Client: Which part of the target's surface does this antibody Fv cover? The target is a DUF4258 domain-containing protein from unclassified Bacteroidota.

Target sequence: MKTTRYFEEERPVKHPEVSREQAAWVAQHFEHQRVQSCGRIRRWAFVEELDHYVRVILLSDGETLHNAFVDSNPEPLR

Starting Fv: VH: QVQLVESGGGVVQPGRSLRLSCAASGFTFSDHYMHWIRQSPGKGLEWVAIIQPNTDVTYYADSVKGRFTISRDNSKNTLYLQMNSLRAEDTAVYYCAKTPPLGKKSYGGMDVWGQGTTVTVSS VL: DIQMTQSPSTLSTSVGDRVTITCRASQSVASFLAWYQQKPGKAPKLLIYKASTLQSGVPSRFSGSGSGTEFTLTISSLQPDDFATYYCQQVVHLFTFGQGTKLEIK

The predicted pose of the binder on its target:
């Protein structure tokens, strides 16, 4: 998957618990997703190594990772 | 009892189209990621496409983007691959495969495969 | 794209041998790796997922190890039924198979 500069430079500092590989995996093996009004895409999957749901944020192309972090309150796919 | 059966393979000329089907039984089809994978003597196993169970989100290998379309009909428990603008390099045995259902430890492993259907693209 | 390279491409072995097959990824795939067995004329069969977890019904003589970029499949004591081609697959950045390792009778 492609990545933004924020994903590579800011995300690891702010969300060190989620690896690049875990984020890429969640983006492509997600359990549910929501499209934001701005066109960005939120996706969720459970990551066993973390014992938590992880949220990833993609750009509107569905191919570019922007953010990833542990999400204690994952939204269900409606 | 879990079974996937591909059909629709054949011999076609370059530039033509073909539609493959994959009939599923013995599991809740609508809960599963479905894949197409192809295999040829020259390129081995090559992943082709995935379709997500809940959202119709699809991804394709670069080699087929814009030419192939994966789709599913959950009411018929059937997966499809529409193959347009076929090329000699698309000659392969095409398999459908599933992963474990959502909420299970899928990790992307393809736990059940069909027997394959052969597509030959030649002049 | 992640490239997956297996070694060796062909391995001549005998029943009872310990067999080790390696799979190398061009970039880290963490533990998101699967192993498959394929016999002539048949579809691949899942052996191992998550690098080291045995699929249900797979004999315990099969084991997987590794993370990141280097992975191994080991058969502790080769049986006649184990002569086949083995493939690794990464599942992190879409899906990529290795080129396969053929196990042949010596």
């Amino acid at each position: 998957m492609k990545t933004t500069r924020y994903f590579e430079e800011e995300r690891p500092v702010k969300h060190p618990e989620v690896s690049r590989e875990q984020a890429a995996w969640v983006a492509q093996h997600f359990e549910h997703q929501r499209v934001q009004s701005c066109g960005r895409i939120r996706r969720w999957a459970f990551v066993e190594e973390l014992d938590h749901y992880v949220r990833v944020i993609l750009l509107s192309d569905g191919e570019t990772l922007h953010n990833a972090f542990v999400d204690s309150n994952p939204e269900p796919l409606r | 009892q879990v079974q996937l059966v591909e059909s629709g393979g054949g011999v076609v000329q370059p530039g033509r189209s073909l539609r493959l089907s994959c009939a599923a039984s013995g599991f809740t089809f609508s809960d599963h990621y479905m894949h197409w994978i192809r295999q040829s003597p020259g390129k081995g196993l090559e992943w082709v496409a995935i379709i997500q169970p809940n959202t119709d989100v699809t991804y394709y290998a670069d080699s087929v983007k814009g030419r192939f379309t994966i789709s599913r009909d959950n009411s018929k428990n059937t997966l499809y691959l529409q193959m347009n603008s076929l090329r000699a390099e698309d000659t392969a045995v095409y398999y459908c495969a599933k992963t474990p259902p959502l909420g299970k430890k899928s990790y992307g492993g393809m736990d059940v495969w069909g027997q394959g259907t052969t597509v030959t693209v030649s002049s | 794209d992640i490239q997956m390279t297996q070694s060796p491409s062909t391995l001549s072995t005998s029943v009872g041998d310990r067999v080790t097959i390696t799979c190398r990824a061009s970039q880290s795939v963490a533990s998101f790796l699967a192993w498959y067995q394929q016999k002539p004329g048949k579809a691949p069969k899942l052996l191992i997922y998550k690098a080291s977890t045995l699929q249900s019904g797979v004999p315990s003589r099969f084991s997987g190890s590794g993370s990141g970029t280097e992975f191994t499949l080991t058969i502790s004591s080769l049986q006649p039924d184990d002569f086949a081609t083995y493939y690794c697959q990464q599942v992190v950045h879409l899906f990529t198979f290795g080129q396969g390792t053929k196990l042949e009778i010596k």

Consultant: It covers a helix bearing Glu21, Trp25 and Gln28, the adjoining stretch from His29 to Glu31, and an acidic patch at Glu48. The light chain mainly meets the helix, while the heavy chain lies across the adjoining stretch, and both reach Glu48. Numbering is sequential along each chain, with no antibody scheme applied. All structures and outcomes here are computed predictions, untested by experiment.

Client: Does light-chain F32Q raise binding?

Consultant: It doesn't; it lowers predicted binding. Light-chain Phe32 rests against the target's Glu21 and Trp25, and the glutamine variant has no reliable placement. A flexible amide probably replaces the ring poorly beside tryptophan.

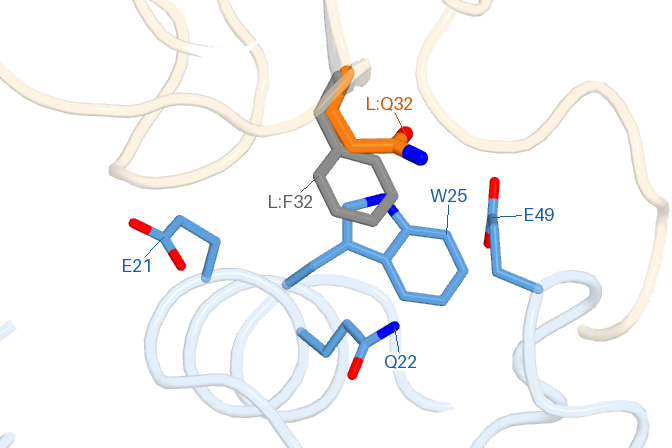
Light-chain F32Q is overlaid on the earlier pose, with the old side chain gray, the new one orange and target Glu21, Gln22, Trp25 and Glu49 blue. Each close-up shows one of several predicted models, with close polar atoms joined by dashes; only those that persist from model to model count as bonds in the text.

Client: Would heavy-chain G103L with Y107R strengthen the grip?

Consultant: No, the modelled grip weakens. Heavy-chain Gly103 grazes target Glu31, while Tyr107 lies against target Trp25 and hydrogen-bonds to Glu48. Neither replacement can be placed with confidence. Arginine might seem suited to an acidic patch, but it gives up the ring, and leucine restricts a flexible backbone position. Either could be responsible.

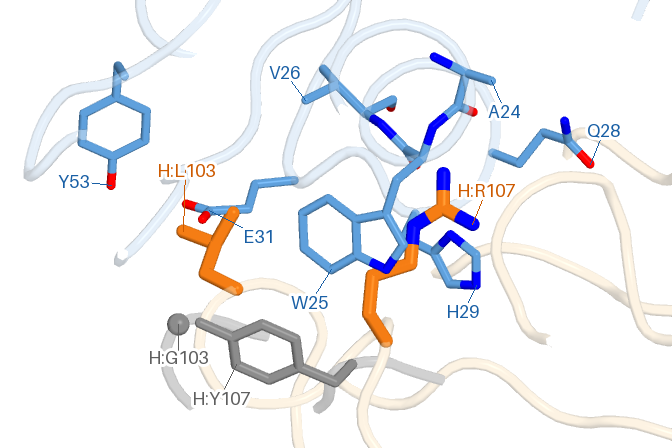
Heavy-chain Y107R and G103L are overlaid on the earlier pose near target Trp25, His29 and Glu31.

Client: For light-chain A30P with F32L, which way does binding move?

Consultant: Downward, by prediction. Light-chain Ala30 and Phe32 both touch target Glu21, with the ring also meeting Trp25. The variant's contacts are uncertain. Leucine keeps hydrophobicity without a flat face, and proline may reshape the loop, but their effects can't be separated.

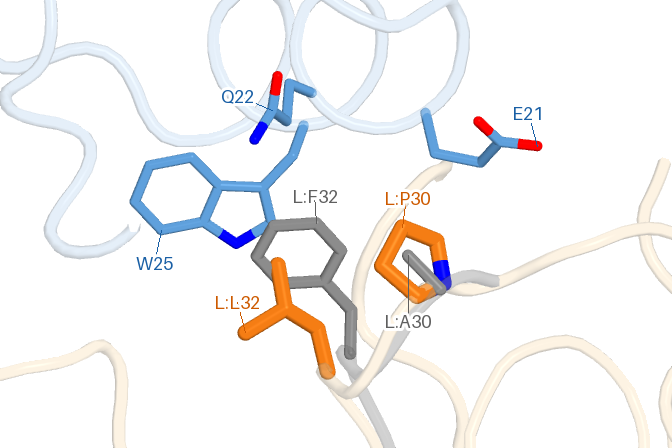
Light-chain F32L and A30P are overlaid on the earlier pose beside target Glu21, Gln22 and Trp25.

Client: How does heavy-chain S106R with light-chain A30L alter recognition?

Consultant: Predicted recognition worsens. Heavy-chain Ser106 has no lasting target contact, and light-chain Ala30 sits against target Glu21. Both replacements add bulk, so crowding is possible, though there is no dependable pose to show it.

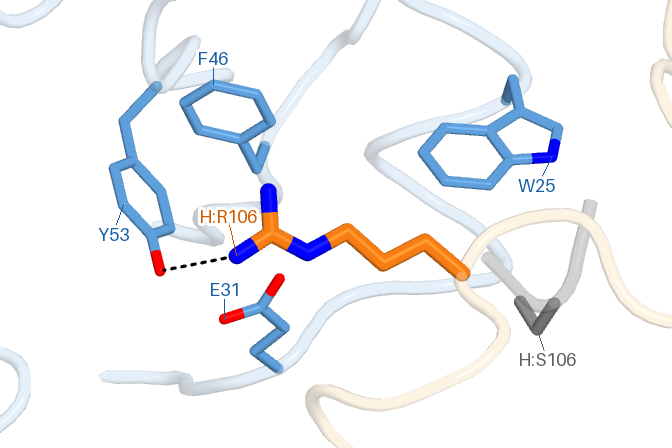
Heavy-chain S106R appears with target Trp25, Glu31, Phe46 and Tyr53.

Client: Is the effect of light-chain F32Y on affinity positive, negative or null?

Consultant: Positive in the predictions, so this becomes the running best. Tyrosine keeps the ring's contacts with target Glu21 and Trp25 and adds Gln22. Light-chain Val92 also gains contact with target Ala24 and Trp25. A ring with a polar tip seems to suit this partly aromatic, partly polar surface.

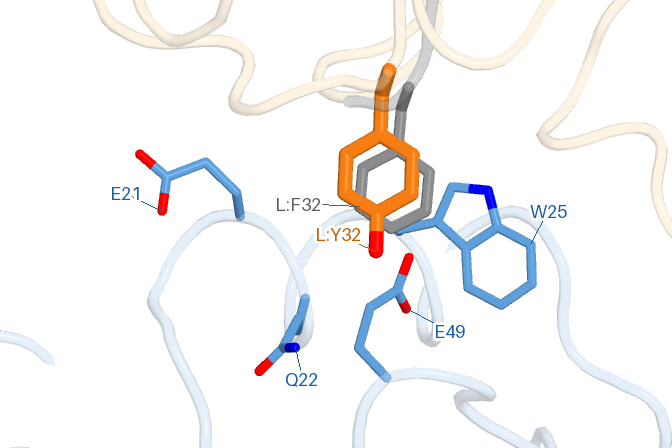
Light-chain F32Y appears with target Glu21, Gln22, Trp25 and Glu49.

Client: What do you predict for target engagement with heavy-chain N54H and Y107K?

Consultant: Probably much weaker engagement. Heavy-chain Asn54 hydrogen-bonds to the backbone of target Glu31, and Tyr107 now bonds to target Glu48 and Glu49. The variant has no trustworthy pose. Both sets of bonds are at risk, and lysine's positive charge is apparently not enough to rescue the pair.

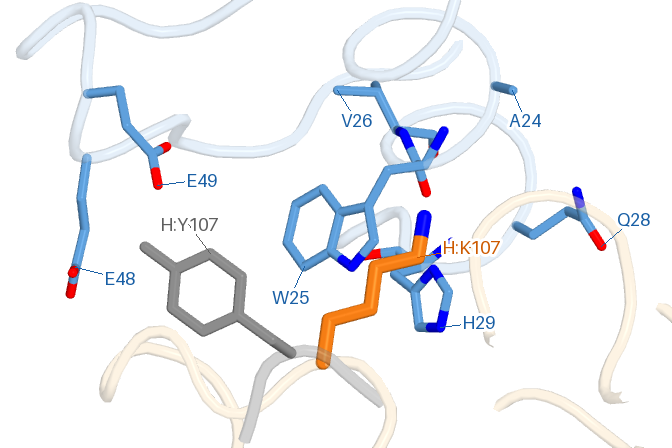
Heavy-chain Y107K is overlaid on the earlier pose near target Trp25, Glu48 and Glu49.

Client: Does heavy-chain L102Y with light-chain V91Y raise binding?

Consultant: It doesn't; computed binding falls sharply. Heavy-chain Leu102 only brushes target Phe30 and Glu31, as light-chain Val91 does Trp25 and His29. Where the tyrosines settle is unclear. Sparse contact need not mean there is room for a large ring.

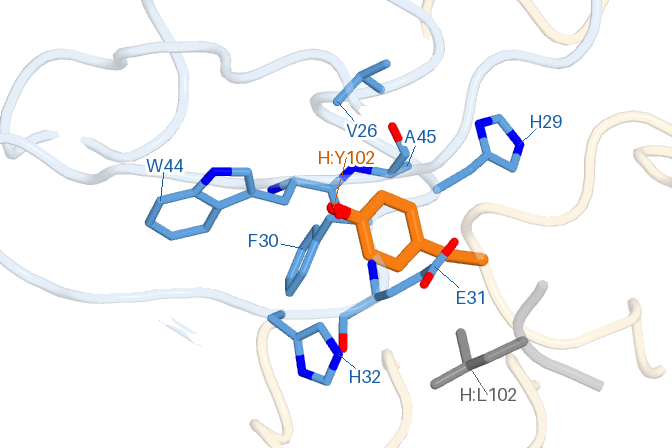
Heavy-chain L102Y is overlaid on the earlier pose near target His29, Phe30 and Glu31.

Client: Would heavy-chain Y107D strengthen the grip?

Consultant: No, the predicted grip is far weaker. Tyrosine leans on target Glu48 and hydrogen-bonds to it and Glu49. The aspartate variant can't be positioned reliably, but it removes a ring and a hydrogen-bond donor, and its charge probably repels those glutamates.

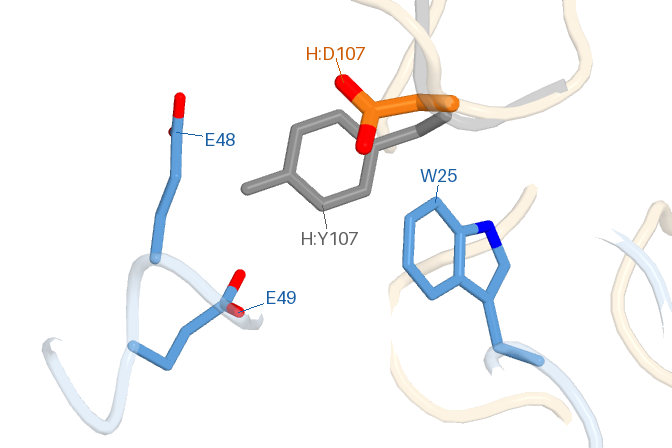
Heavy-chain Y107D is overlaid on the earlier pose beside target Trp25, Glu48 and Glu49.

Client: For light-chain V92M with L94M, which way does binding move?

Consultant: Steeply upward in the model, and both edits join the running best. Light-chain Met92 keeps valine's contacts with target Glu21 and Ala24, but loses Trp25 and a backbone hydrogen bond to Gln28. Light-chain Met94 retains leucine's backbone bond to Gln28.

Elsewhere, heavy-chain Tyr59 gains packing against target Gln28, light-chain Ser28 against Glu21, and light-chain His93 against Met1. Flexible methionines may let the surrounding interface settle better, though neither earns the credit alone.

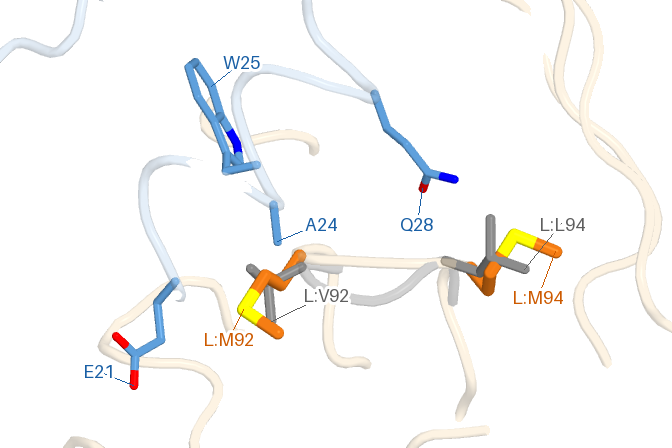
Light-chain V92M and L94M appear with target Glu21, Ala24, Trp25 and Gln28.

Client: How does heavy-chain L102R alter recognition?

Consultant: Modelled recognition worsens greatly. Leucine rests against target Glu31, whereas arginine yields no convincing pose. A neighbouring glutamate doesn't guarantee a salt bridge, and this site may prefer compact nonpolar packing.

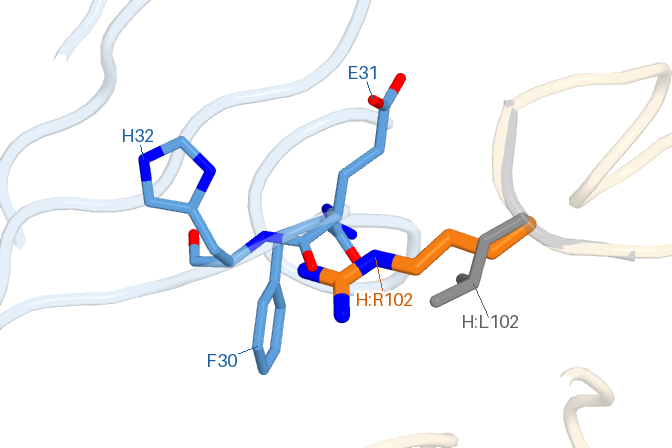
Heavy-chain L102R is overlaid on the earlier pose beside target Phe30, Glu31 and His32.

Client: Is the effect of light-chain Y32V on affinity positive, negative or null?

Consultant: Strongly negative, as computed. Tyrosine spans target Glu21, Gln22 and Trp25. Valine's placement is unresolved, but it is probably too short to cover that surface. Like the glutamine variant, this points to a need for a ring.

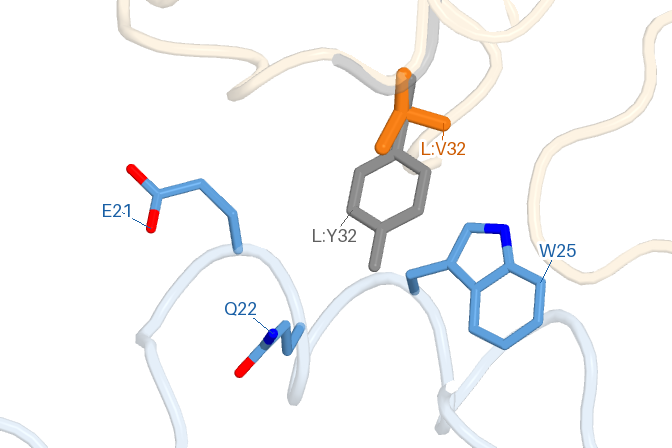
Light-chain Y32V is overlaid on the earlier pose beside target Glu21, Gln22 and Trp25.

Client: What do you predict for engagement with heavy-chain V57I and light-chain M92F?

Consultant: Probably far weaker engagement. Heavy-chain Val57 touches target Phe30, and light-chain Met92 fits against target Glu21 and Ala24. No clear arrangement emerges for the variant. Either isoleucine's extra carbon or phenylalanine's rigid ring could disturb a close fit.

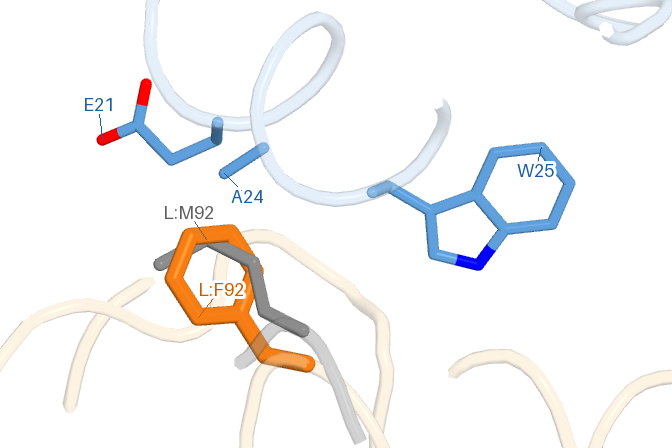
Light-chain M92F appears with target Glu21, Ala24 and Trp25.

Client: Does heavy-chain L102S raise binding?

Consultant: It doesn't; predicted binding drops a long way. Serine gives up leucine's contact with target Glu31 and finds no stable substitute. Packing is also lost between heavy-chain Lys105 and target Glu48, and between light-chain Phe95 and target Gln28. Leucine's bulk may therefore support the wider interface.

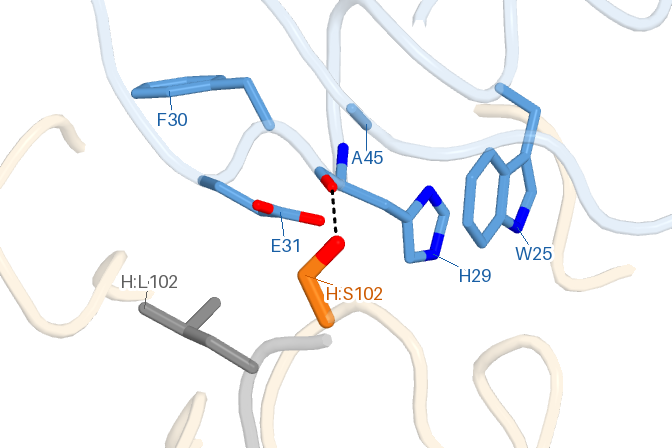
Heavy-chain L102S appears with target His29, Phe30 and Glu31.

Client: Would heavy-chain Y33M with Y59Q strengthen the grip?

Consultant: Yes, the modelled grip strengthens, and both edits enter the running best. Heavy-chain Met33 keeps tyrosine's contact with target His29, giving up Gln28 and a hydrogen bond to the Phe30 backbone. Heavy-chain Gln59 hydrogen-bonds to target Gln28, replacing tyrosine's packing there and its bonds to Arg43 and the Gly62 backbone.

Heavy-chain Gln52 shifts its hydrogen bond from the backbone of target Phe30 to that of Gln28. Heavy-chain Leu102 and Lys104 gain target His29 and Phe46 respectively. Meanwhile, heavy-chain Lys105 loses its packing against target Glu48, and light-chain Lys50 its salt bridge to Glu49. Better polar pairing around Gln28 may outweigh the losses, but the result belongs to the two edits together.

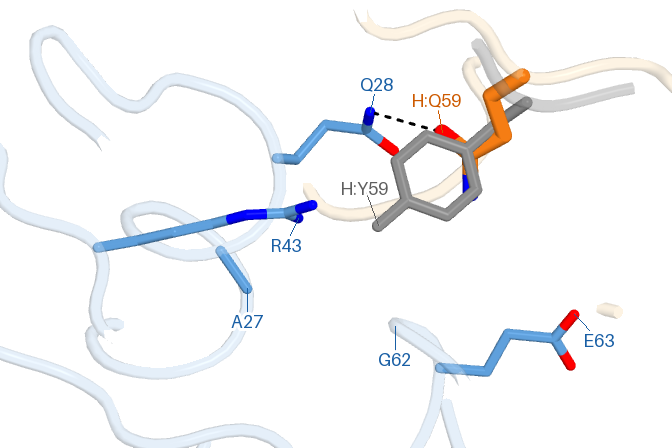
Heavy-chain Y59Q appears with target Gln28, Arg43, Gly62 and Glu63.

Client: For heavy-chain L102R with light-chain H93F, which way does binding move?

Consultant: Downward: expected binding deteriorates. Arginine keeps leucine's contact with target Glu31 and bonds to the Phe30 and Glu31 backbone, but loses His29. Phenylalanine keeps histidine's contact with target Met1 and adds Gln28. Heavy-chain Tyr107 and light-chain Met92 also gain target Trp25, and Tyr107 bonds to Glu48. These gains don't explain the decline, although partly burying arginine's charge may be costly.

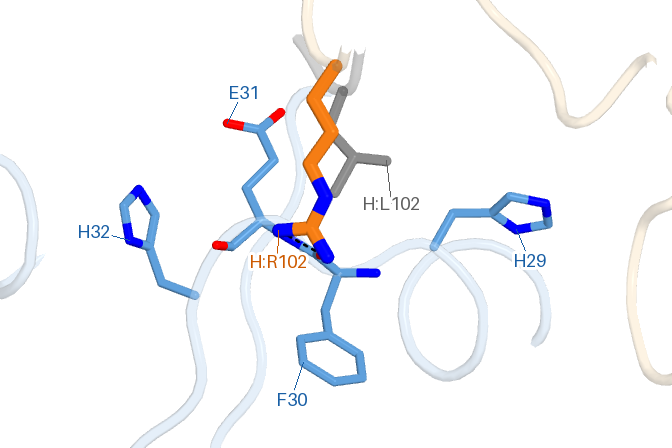
Heavy-chain L102R appears with target His29, Phe30, Glu31 and His32.

Client: How does heavy-chain L102M with light-chain V91L alter recognition?

Consultant: Predicted recognition becomes much worse. Heavy-chain Met102 still touches target His29 and Glu31, and light-chain Leu91 keeps the backbone hydrogen bond to His29. The unchanged contacts offer no explanation, and even conservative edits can carry a large cost.

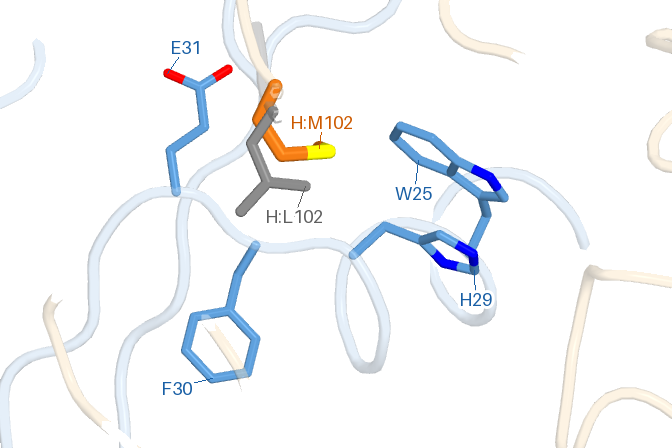
Heavy-chain L102M appears with target Trp25, His29, Phe30 and Glu31.

Client: Is the effect of heavy-chain G108Y with light-chain V29S on affinity positive, negative or null?

Consultant: Strongly negative in the model. Glycine skims target Trp25 and His29, whereas tyrosine presses against Trp25. Serine, like valine, hardly reaches target Glu21. Light-chain Tyr32 and Met92 gain target Gln22 and Trp25 respectively. The cost may lie in loop shape, which could depend on glycine's flexibility or valine's internal packing.

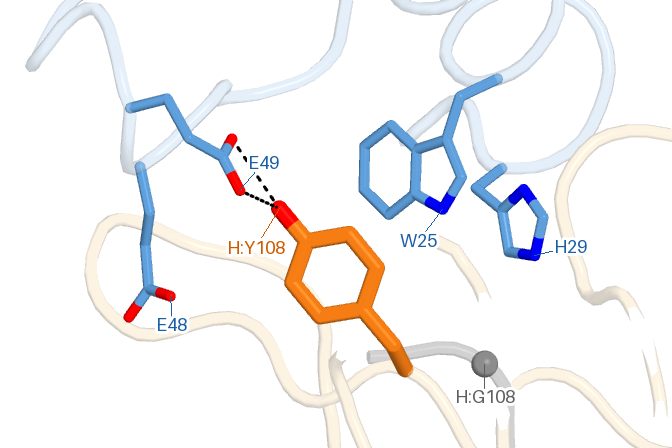
Heavy-chain G108Y appears with target Trp25, His29, Glu48 and Glu49.

Client: What do you predict for engagement with light-chain S28L?

Consultant: Probably much weaker engagement. Serine both touches and hydrogen-bonds to target Glu21, while leucine only touches it. Heavy-chain Tyr107 gains a bond to target Glu48, and light-chain Met92 gains contact with Trp25, but these apparently can't offset taking a polar partner away from Glu21.

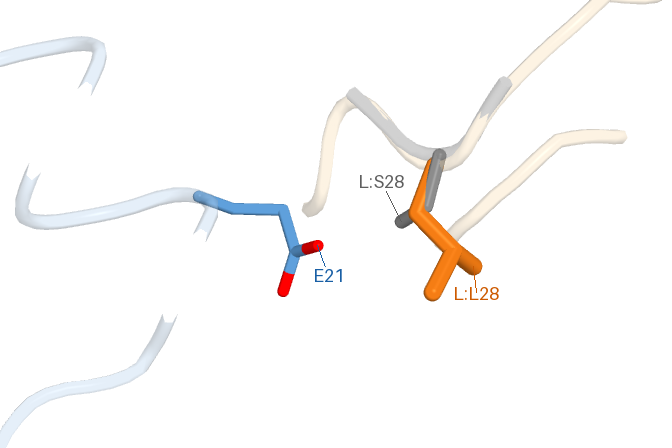
Light-chain S28L appears with target Glu21.

Client: Which design is best overall?

Consultant: The one carrying heavy-chain Y33M and Y59Q with light-chain F32Y, V92M and L94M. It is predicted to bind far better than the start, and its interface is modelled with confidence.

Final Fv: VH: QVQLVESGGGVVQPGRSLRLSCAASGFTFSDHMMHWIRQSPGKGLEWVAIIQPNTDVTQYADSVKGRFTISRDNSKNTLYLQMNSLRAEDTAVYYCAKTPPLGKKSYGGMDVWGQGTTVTVSS VL: DIQMTQSPSTLSTSVGDRVTITCRASQSVASYLAWYQQKPGKAPKLLIYKASTLQSGVPSRFSGSGSGTEFTLTISSLQPDDFATYYCQQVMHMFTFGQGTKLEIK

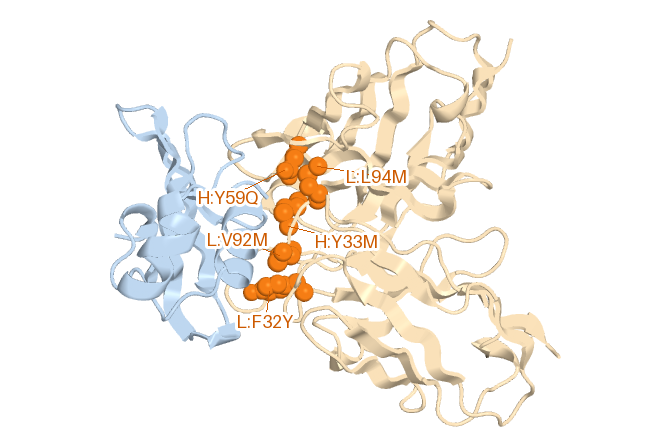
The whole final complex shows the target in pale blue, the binder in pale orange and the side chains that differ from the start as orange spheres.

Client: What does this target want from a binder?

Consultant: Along the target's Glu21 to Trp25, the predictions favor a small hydrogen-bond donor at light-chain 28 and an aromatic ring at light-chain 32, preferably tyrosine. They also favor methionines at light-chain 92 and 94, as a pair.

Around the target's Gln28 to Glu31, they favor leucine at heavy-chain 102 and the pairing of heavy-chain Met33 with Gln59. Heavy-chain Gln52 and the backbone at light-chain 91 and 94 supply further hydrogen bonds, while heavy-chain Val57 and light-chain Phe95 add nonpolar packing. Light-chain Lys50 and heavy-chain Lys65 form salt bridges with target Glu48 and Glu63 respectively.

The single edits argue against losing the ring at light-chain 32, leucine at light-chain 28, and serine or arginine at heavy-chain 102. They also favor tyrosine over aspartate at heavy-chain 107, though that tyrosine isn't among the final design's main contacts. Extra bulk at light-chain 30 or 91, or a ring at light-chain 92 or heavy-chain 108, also looks risky, but that evidence comes only from paired edits.